Designing a minibinder for a bacterial DUF6892 domain-containing protein

The target, a bacterial DUF6892 domain-containing protein: MKGEKIEFTDFNFKLAIIEELMYIKELIQPKFDIFEFVDSYKEREIDVEKEGYKAIPEAIEYFKELKIDKKFATEITQIYQDGGNDIYMNITPYWDGEDDSFNIEVYDDIKHFPNLKKMTLFSNDPKVYENLKLQGIDAVPL

The starting binder: NILRAIANYLERKGFFKEAEEVREILESGDETKEKLRKIYDILKDIDFSHPLLKRYLEKRINQ

Here is the predicted structure of the unmutated complex.
């Protein structure tokens, strides 16, 4: 169990988990800050003031490569997606609010989180909420 | 809408009075820039670590 990593199927599900572990509970380190990251990033100049209206690719890559230890799986009791969350503002600081880029498409990753009981989601698809409720999860739209 | 998200964030962090104040501001008849300024003033007076929200509000106020 120690050293084993959670294998995610859906990247946006992973981002919602990172919000809970890195930013809310502060259980995984370091806490990613996009301005600190770009100040130290040497492969190119990242201009957050110009590029921050869309997902910054280097931030996406960072979170895709991030490994989350399975020992943290039991710490997750909820997922809460909201536009003001740290995780989304660290990827798209000046998000235009006009797309579904953070919507979770596949919910198979629930299997990793035995204590996950509540989900607040961006999705507007009623079938998502029906299926999650059948799995015993209190799932509501934002 | 990030402004509505600020109220929810404050509530999750335990700043219940401030969350209610933000919600009241959002429901007011104030213009958008006035709402932004009032919400920014609430955030600057409390100790929470979401500096990106403050930067976001500063940018929106100056637009």
């Amino acid at each position: 169990m120690k050293g084993e990593k959670i294998e995610f199927t859906d990247f946006n599900f992973k981002l919602a988990i990172i919000e809970e572990l890195m930013y809310i509970k502060e259980l995984i380190q370091p806490k990613f800050d996009i301005f600190e990251f770009v100040d130290s990033y040497k492969e190119r100049e990242i201009d957050v003031e110009k590029e921050g209206y869309k997902a910054i690719p280097e931030a996406i890559e960072y979170f895709k490569e991030l490994k989350i230890d399975k020992k943290f799986a039991t710490e997750i009791t909820q997922i809460y997606q909201d536009g003001g969350n740290d995780i989304y503002m660290n990827i798209t600081p000046y998000w235009d609010g006009e797309d579904d880029s953070f919507n979770i498409e596949v919910y198979d990753d629930i299997k990793h989180f035995p204590n996950l009981k509540k989900m607040t989601l961006f999705s507007n698809d009623p079938k998502v909420y029906e299926n999650l409720k059948l799995q015993g999860i209190d799932a509501v739209p934002l | 809408n990030i402004l509505r998200a600020i109220a929810n964030y404050l509530e999750r962090k335990g700043f219940f009075k401030e969350a209610e104040e933000v919600r009241e501001i959002l429901e007011s008849g104030d213009e958008t820039k006035e709402k932004l300024r009032k919400i920014y003033d609430i955030l600057k007076d409390i100790d929470f670590s979401h500096p990106l929200l403050k930067r976001y509000l500063e940018k929106r106020i100056n637009q």

Every structure and outcome here comes from computational prediction, and none from experiment.

Problem: Is R55→E, in the binder's helix 4, expected to enhance or reduce affinity?

Solution: It is expected to reduce it, so the starting binder remains the parent. R55 lies against target F35 and forms a salt bridge with target E49. With glutamate the complex cannot be modelled reliably, but repulsion from E49 is a plausible cause.

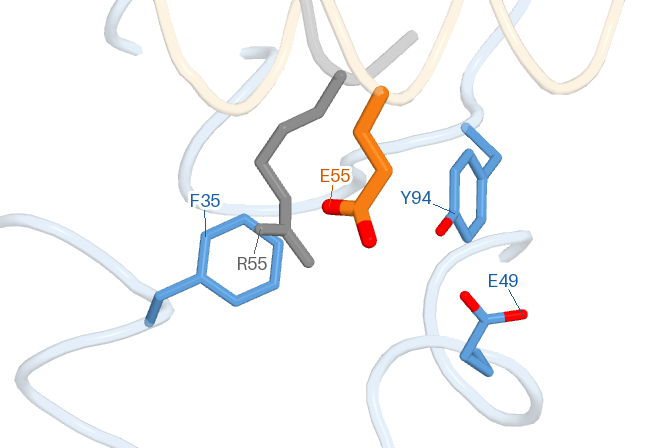
R55→E near target F35, E49 and Y94, with the old side chain gray, the new one orange and target residues blue. Throughout, dashed lines are the polar contacts of just the one model drawn; the text follows the consensus of the predictions, so the two can differ.

Problem: If the parent acquires K59→H, also in helix 4, which way would predicted binding move?

Solution: Upward, most likely, and this design becomes the parent. Histidine trades lysine's salt bridge with target E49 for a hydrogen bond, while still hydrogen bonding to target Y53 and resting against Y53 and Y94. Its ring may suit these tyrosines better than a flexible chain does. Elsewhere, binder R12 loses contact with target I24.

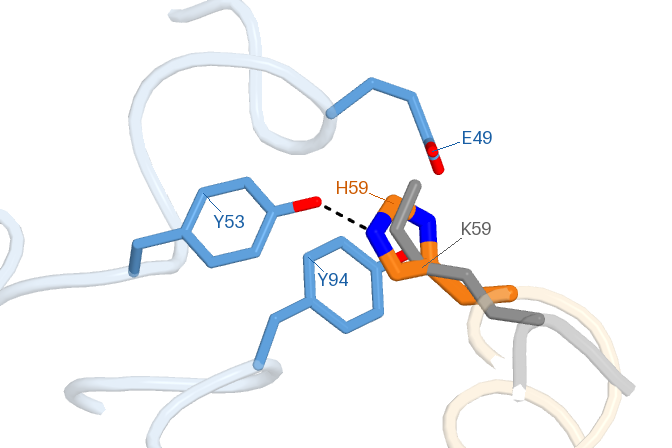
K59→H with target E49, Y53 and Y94.

Problem: A quick check on I2→L, in helix 1: gain, loss or wash?

Solution: A predicted loss, so I2 stays. Isoleucine sits against target G83 and D96, whereas leucine keeps only G83. The two are equally large and similarly hydrophobic, so the position of the branch probably matters.

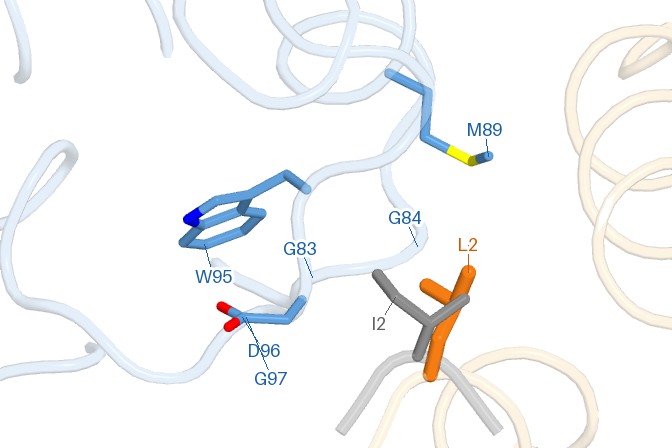
I2→L with target G83, M89, W95 and D96.

Problem: Up, down or flat: how does K13→R, in helix 1, affect predicted binding?

Solution: Flat, and the parent is unchanged. Lysine has no lasting contact with the target, while arginine forms a salt bridge with target D86. Competition from water may leave that charge pair worth little.

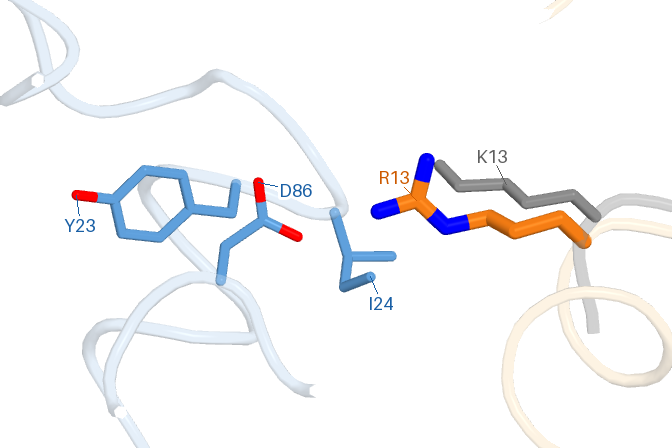
K13→R with target Y23, I24 and D86.

Problem: Is H50→L, in the loop before helix 4, predicted to strengthen binding?

Solution: No, predicted binding weakens, and H50 stays. Histidine hydrogen bonds to target D86 and the backbone of G84, and nestles against D86 and M89. Leucine cannot make those bonds and holds no stable contact, suggesting that this site needs a polar side chain.

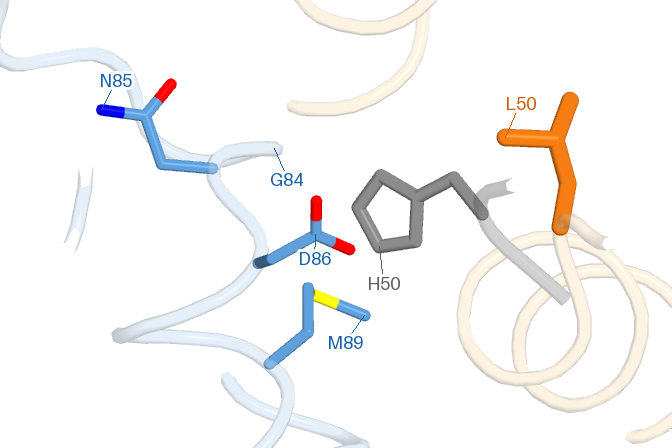
H50→L with target G84, N85, D86 and M89.

Problem: Should L53→P, in helix 4, be expected to raise or lower affinity?

Solution: It is expected to lower it sharply, and the parent stands. Leucine makes hydrophobic contact with target M89, while the proline design yields no trustworthy model of the complex. Proline lacks a backbone amide hydrogen and probably distorts a helix that carries much of the interface.

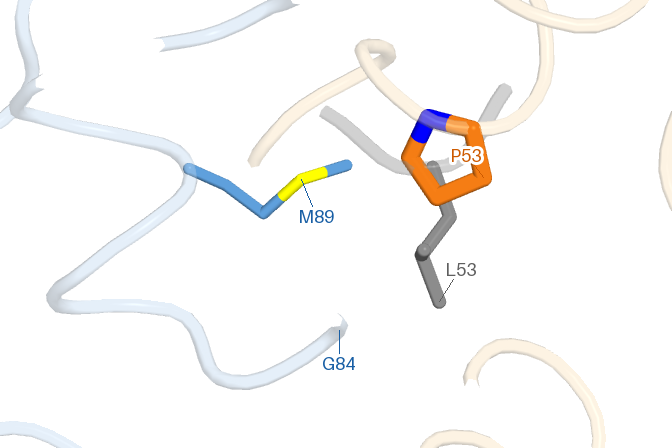
L53→P with target G84 and M89.

Problem: Suppose the parent takes on A5→N, in helix 1. Where would predicted binding go?

Solution: Far downward, so the replacement is dropped. Alanine only grazes target D82, G83 and G84. Asparagine hydrogen bonds to D82 and presses against D82 and G83, and binder R12 regains target I24. The added contacts do not explain the loss, though asparagine may be too bulky so close to the target's loop.

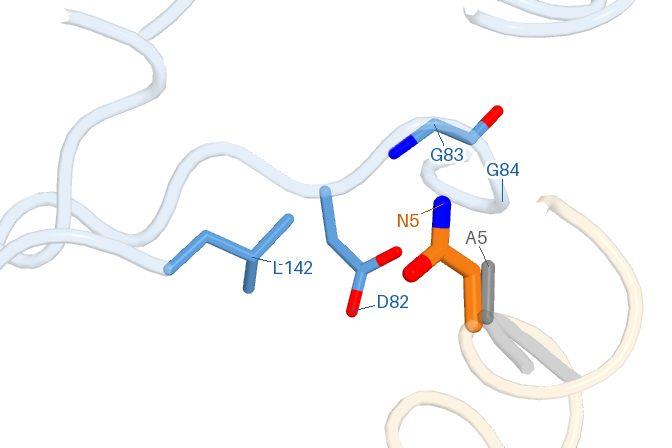
A5→N with target D82, G83 and G84.

Problem: Consider R55→E again, now in a parent carrying H59. Gain, loss or wash?

Solution: A predicted loss, and R55 stays. Arginine here rests on target F35 without a salt bridge to E49. Glutamate keeps F35 and hydrogen bonds to target Y94, but brings negative charge close to E49. Repulsion would account for both designs with this replacement.

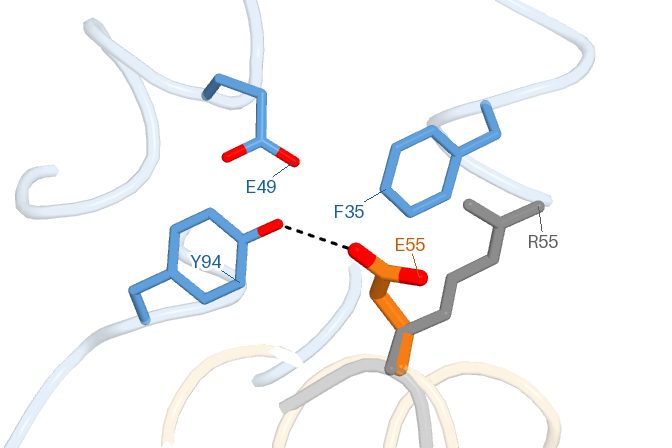
R55→E with target F35, E49 and Y94.

Problem: Does T32→E, in helix 3, send predicted binding up, down or neither?

Solution: Up, making this design the parent. Neither threonine nor glutamate has a lasting contact with the target. Elsewhere, binder I2 gains contact with target W95, and binder R12 loses its salt bridge with target E20. The benefit appears indirect, and its cause is unclear.

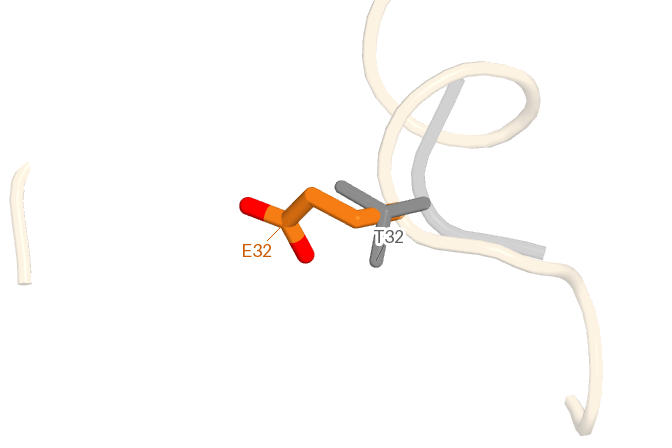
T32→E, with no target residue close enough to draw.

Problem: Is N1→Y, at the binder's amino terminus, expected to strengthen binding?

Solution: No, predicted binding becomes much weaker, and N1 stays. The backbone of N1 hydrogen bonds to target E98. Tyrosine gives this up to lie against target G97, and binder I2 loses target W95. The large ring may shift the whole end of the chain.

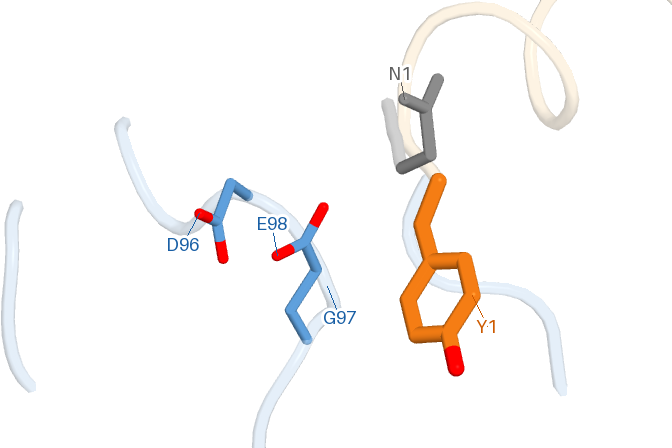
N1→Y with target D96, G97 and E98.

Problem: Is A5→S, in helix 1, expected to enhance or reduce affinity?

Solution: It is expected to enhance it, and this design becomes the parent. Where alanine merely brushes target D82 and G84, serine hydrogen bonds to D82 and the backbone of G84. Binder I2 also picks up target M89. Since asparagine bonds to D82 too yet fares badly, serine's advantage is probably offering a hydrogen bond with little added bulk.

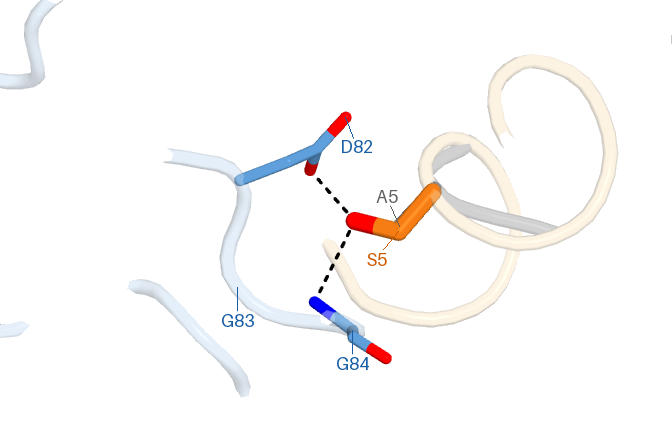
A5→S with target D82, G83 and G84.

Problem: If the parent acquires L52→H, in helix 4, which way would predicted binding move?

Solution: Downward, most likely, so L52 stays. Leucine fits against target F35, M89 and N90. Histidine keeps F35 and hydrogen bonds to N90 but loses M89. That bond apparently cannot make up for poorer packing on a largely hydrophobic patch.

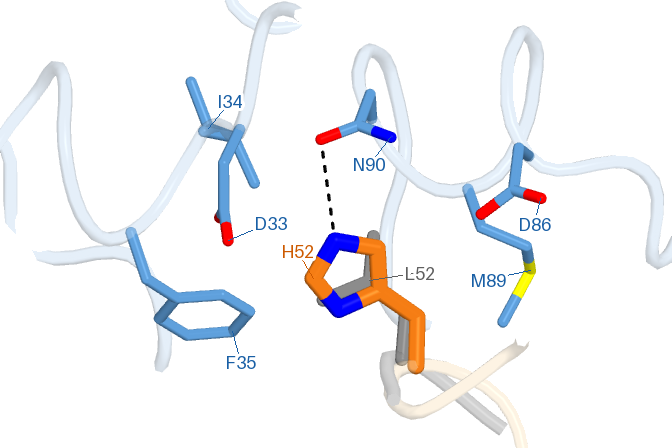
L52→H with target F35, M89 and N90.

Problem: A quick check on L36→M, in helix 3: gain, loss or wash?

Solution: A predicted wash, leaving the parent as it is. Neither hydrophobic side chain holds a contact with the target. Binder I2 loses target M89, without evident cost.

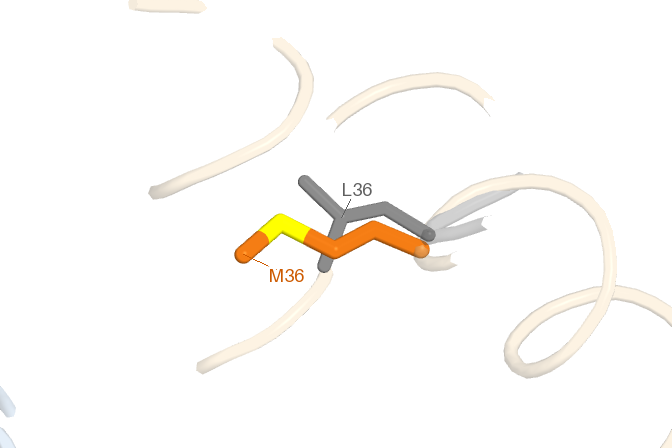
L36→M, with no target residue close enough to draw.

Problem: Up, down or flat: what does N62→K, late in helix 4, do to predicted binding?

Solution: It stays flat, and N62 is kept. Neither residue engages the target consistently, so the added positive charge seems to find no partner on this acidic protein.

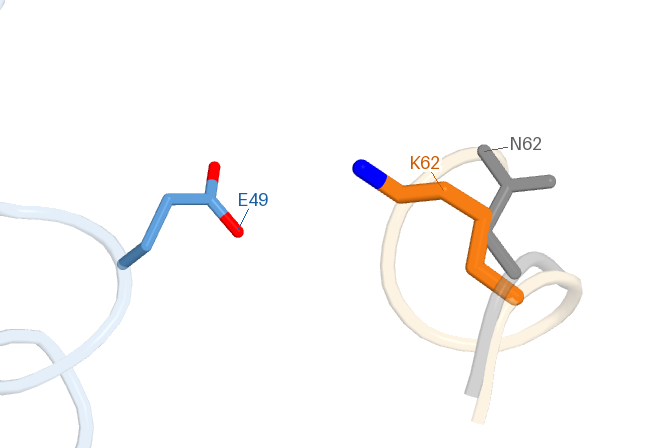
N62→K with target E49.

Problem: Is Q63→W, at the binder's carboxyl terminus, predicted to strengthen binding?

Solution: No, predicted binding falls steeply, and Q63 stays. Glutamine just brushes target Y53, and tryptophan settles on nothing. Binder I2 loses target M89, and binder H50 loses its hydrogen bond to the backbone of target D86. These distant changes suggest a shifted pose, but do not fully explain so large a drop.

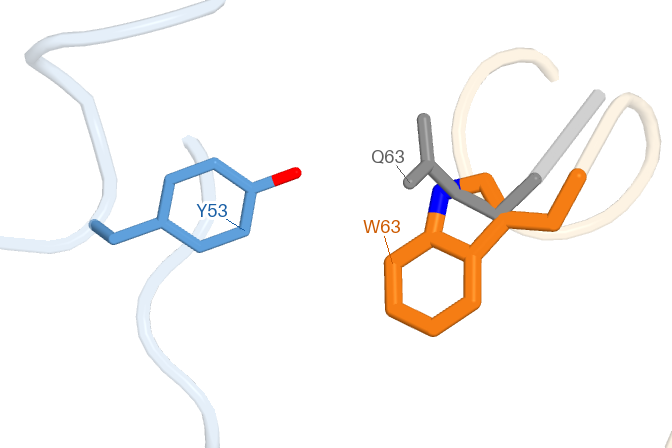
Q63→W with target Y53.

Problem: Is R12→Y, in helix 1, expected to raise or lower affinity?

Solution: It is expected to lower it greatly, and the parent stands. Arginine lies against target Y80, whereas tyrosine only skims target I24. Binder N1 also loses its backbone hydrogen bond with target D96, and binder I2 loses target M89. A rigid ring probably cannot mimic arginine's long, flexible chain, unsettling helix 1.

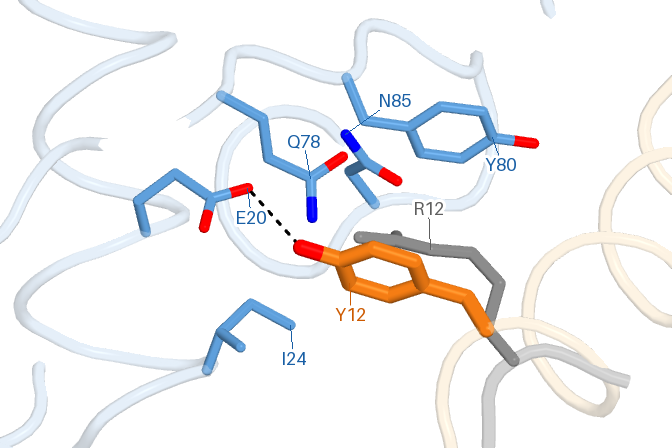
R12→Y with target E20, I24 and Y80.

The best design carries A5→S + T32→E + K59→H. It is predicted to bind far better than the starting binder, with a confidently modelled interface.

Its sequence: NILRSIANYLERKGFFKEAEEVREILESGDEEKEKLRKIYDILKDIDFSHPLLKRYLEHRINQ

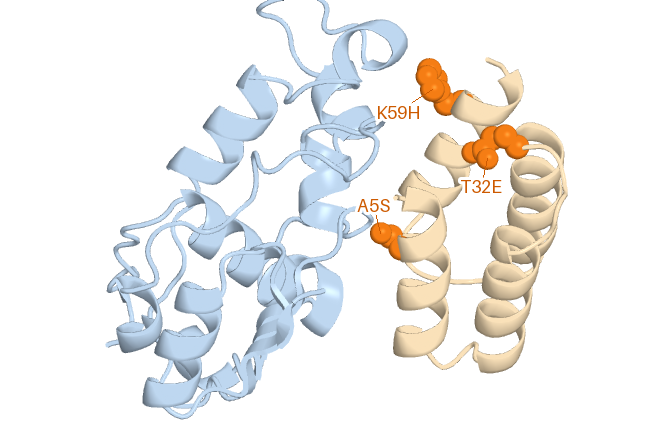
The final complex, with the target pale blue, the binder pale orange and the side chains that differ from the start as orange spheres.

The predictions favor a binder that meets this target with helices 1 and 4 and the loop residue H50. Along helix 1, they favor isoleucine at 2 against target G83, M89, W95 and D96, a small hydrogen bond donor at 5 for target D82 and G84, and arginine at 12 against target Y80. Binder N1 bonds through its backbone to target D96 and E98, and binder N8, never varied, bonds to target D82.

On the other side, they favor histidine at 50 for target G84 and D86, hydrophobic leucine at 52 on target F35 and M89, arginine at 55 on F35, and histidine at 59 among target E49, Y53 and Y94. Binder Y56, also never varied, covers target M89 and Y94. Glutamate at 32 helps without touching the target.

The predictions disfavor negative charge at 55, proline at 53, leucine at 2 or 50, asparagine at 5, histidine at 52, and large aromatic side chains at 1, 12 or 63. A new hydrogen bond or salt bridge alone does not ensure a predicted gain, and seems to help only when the side chain also fits its site.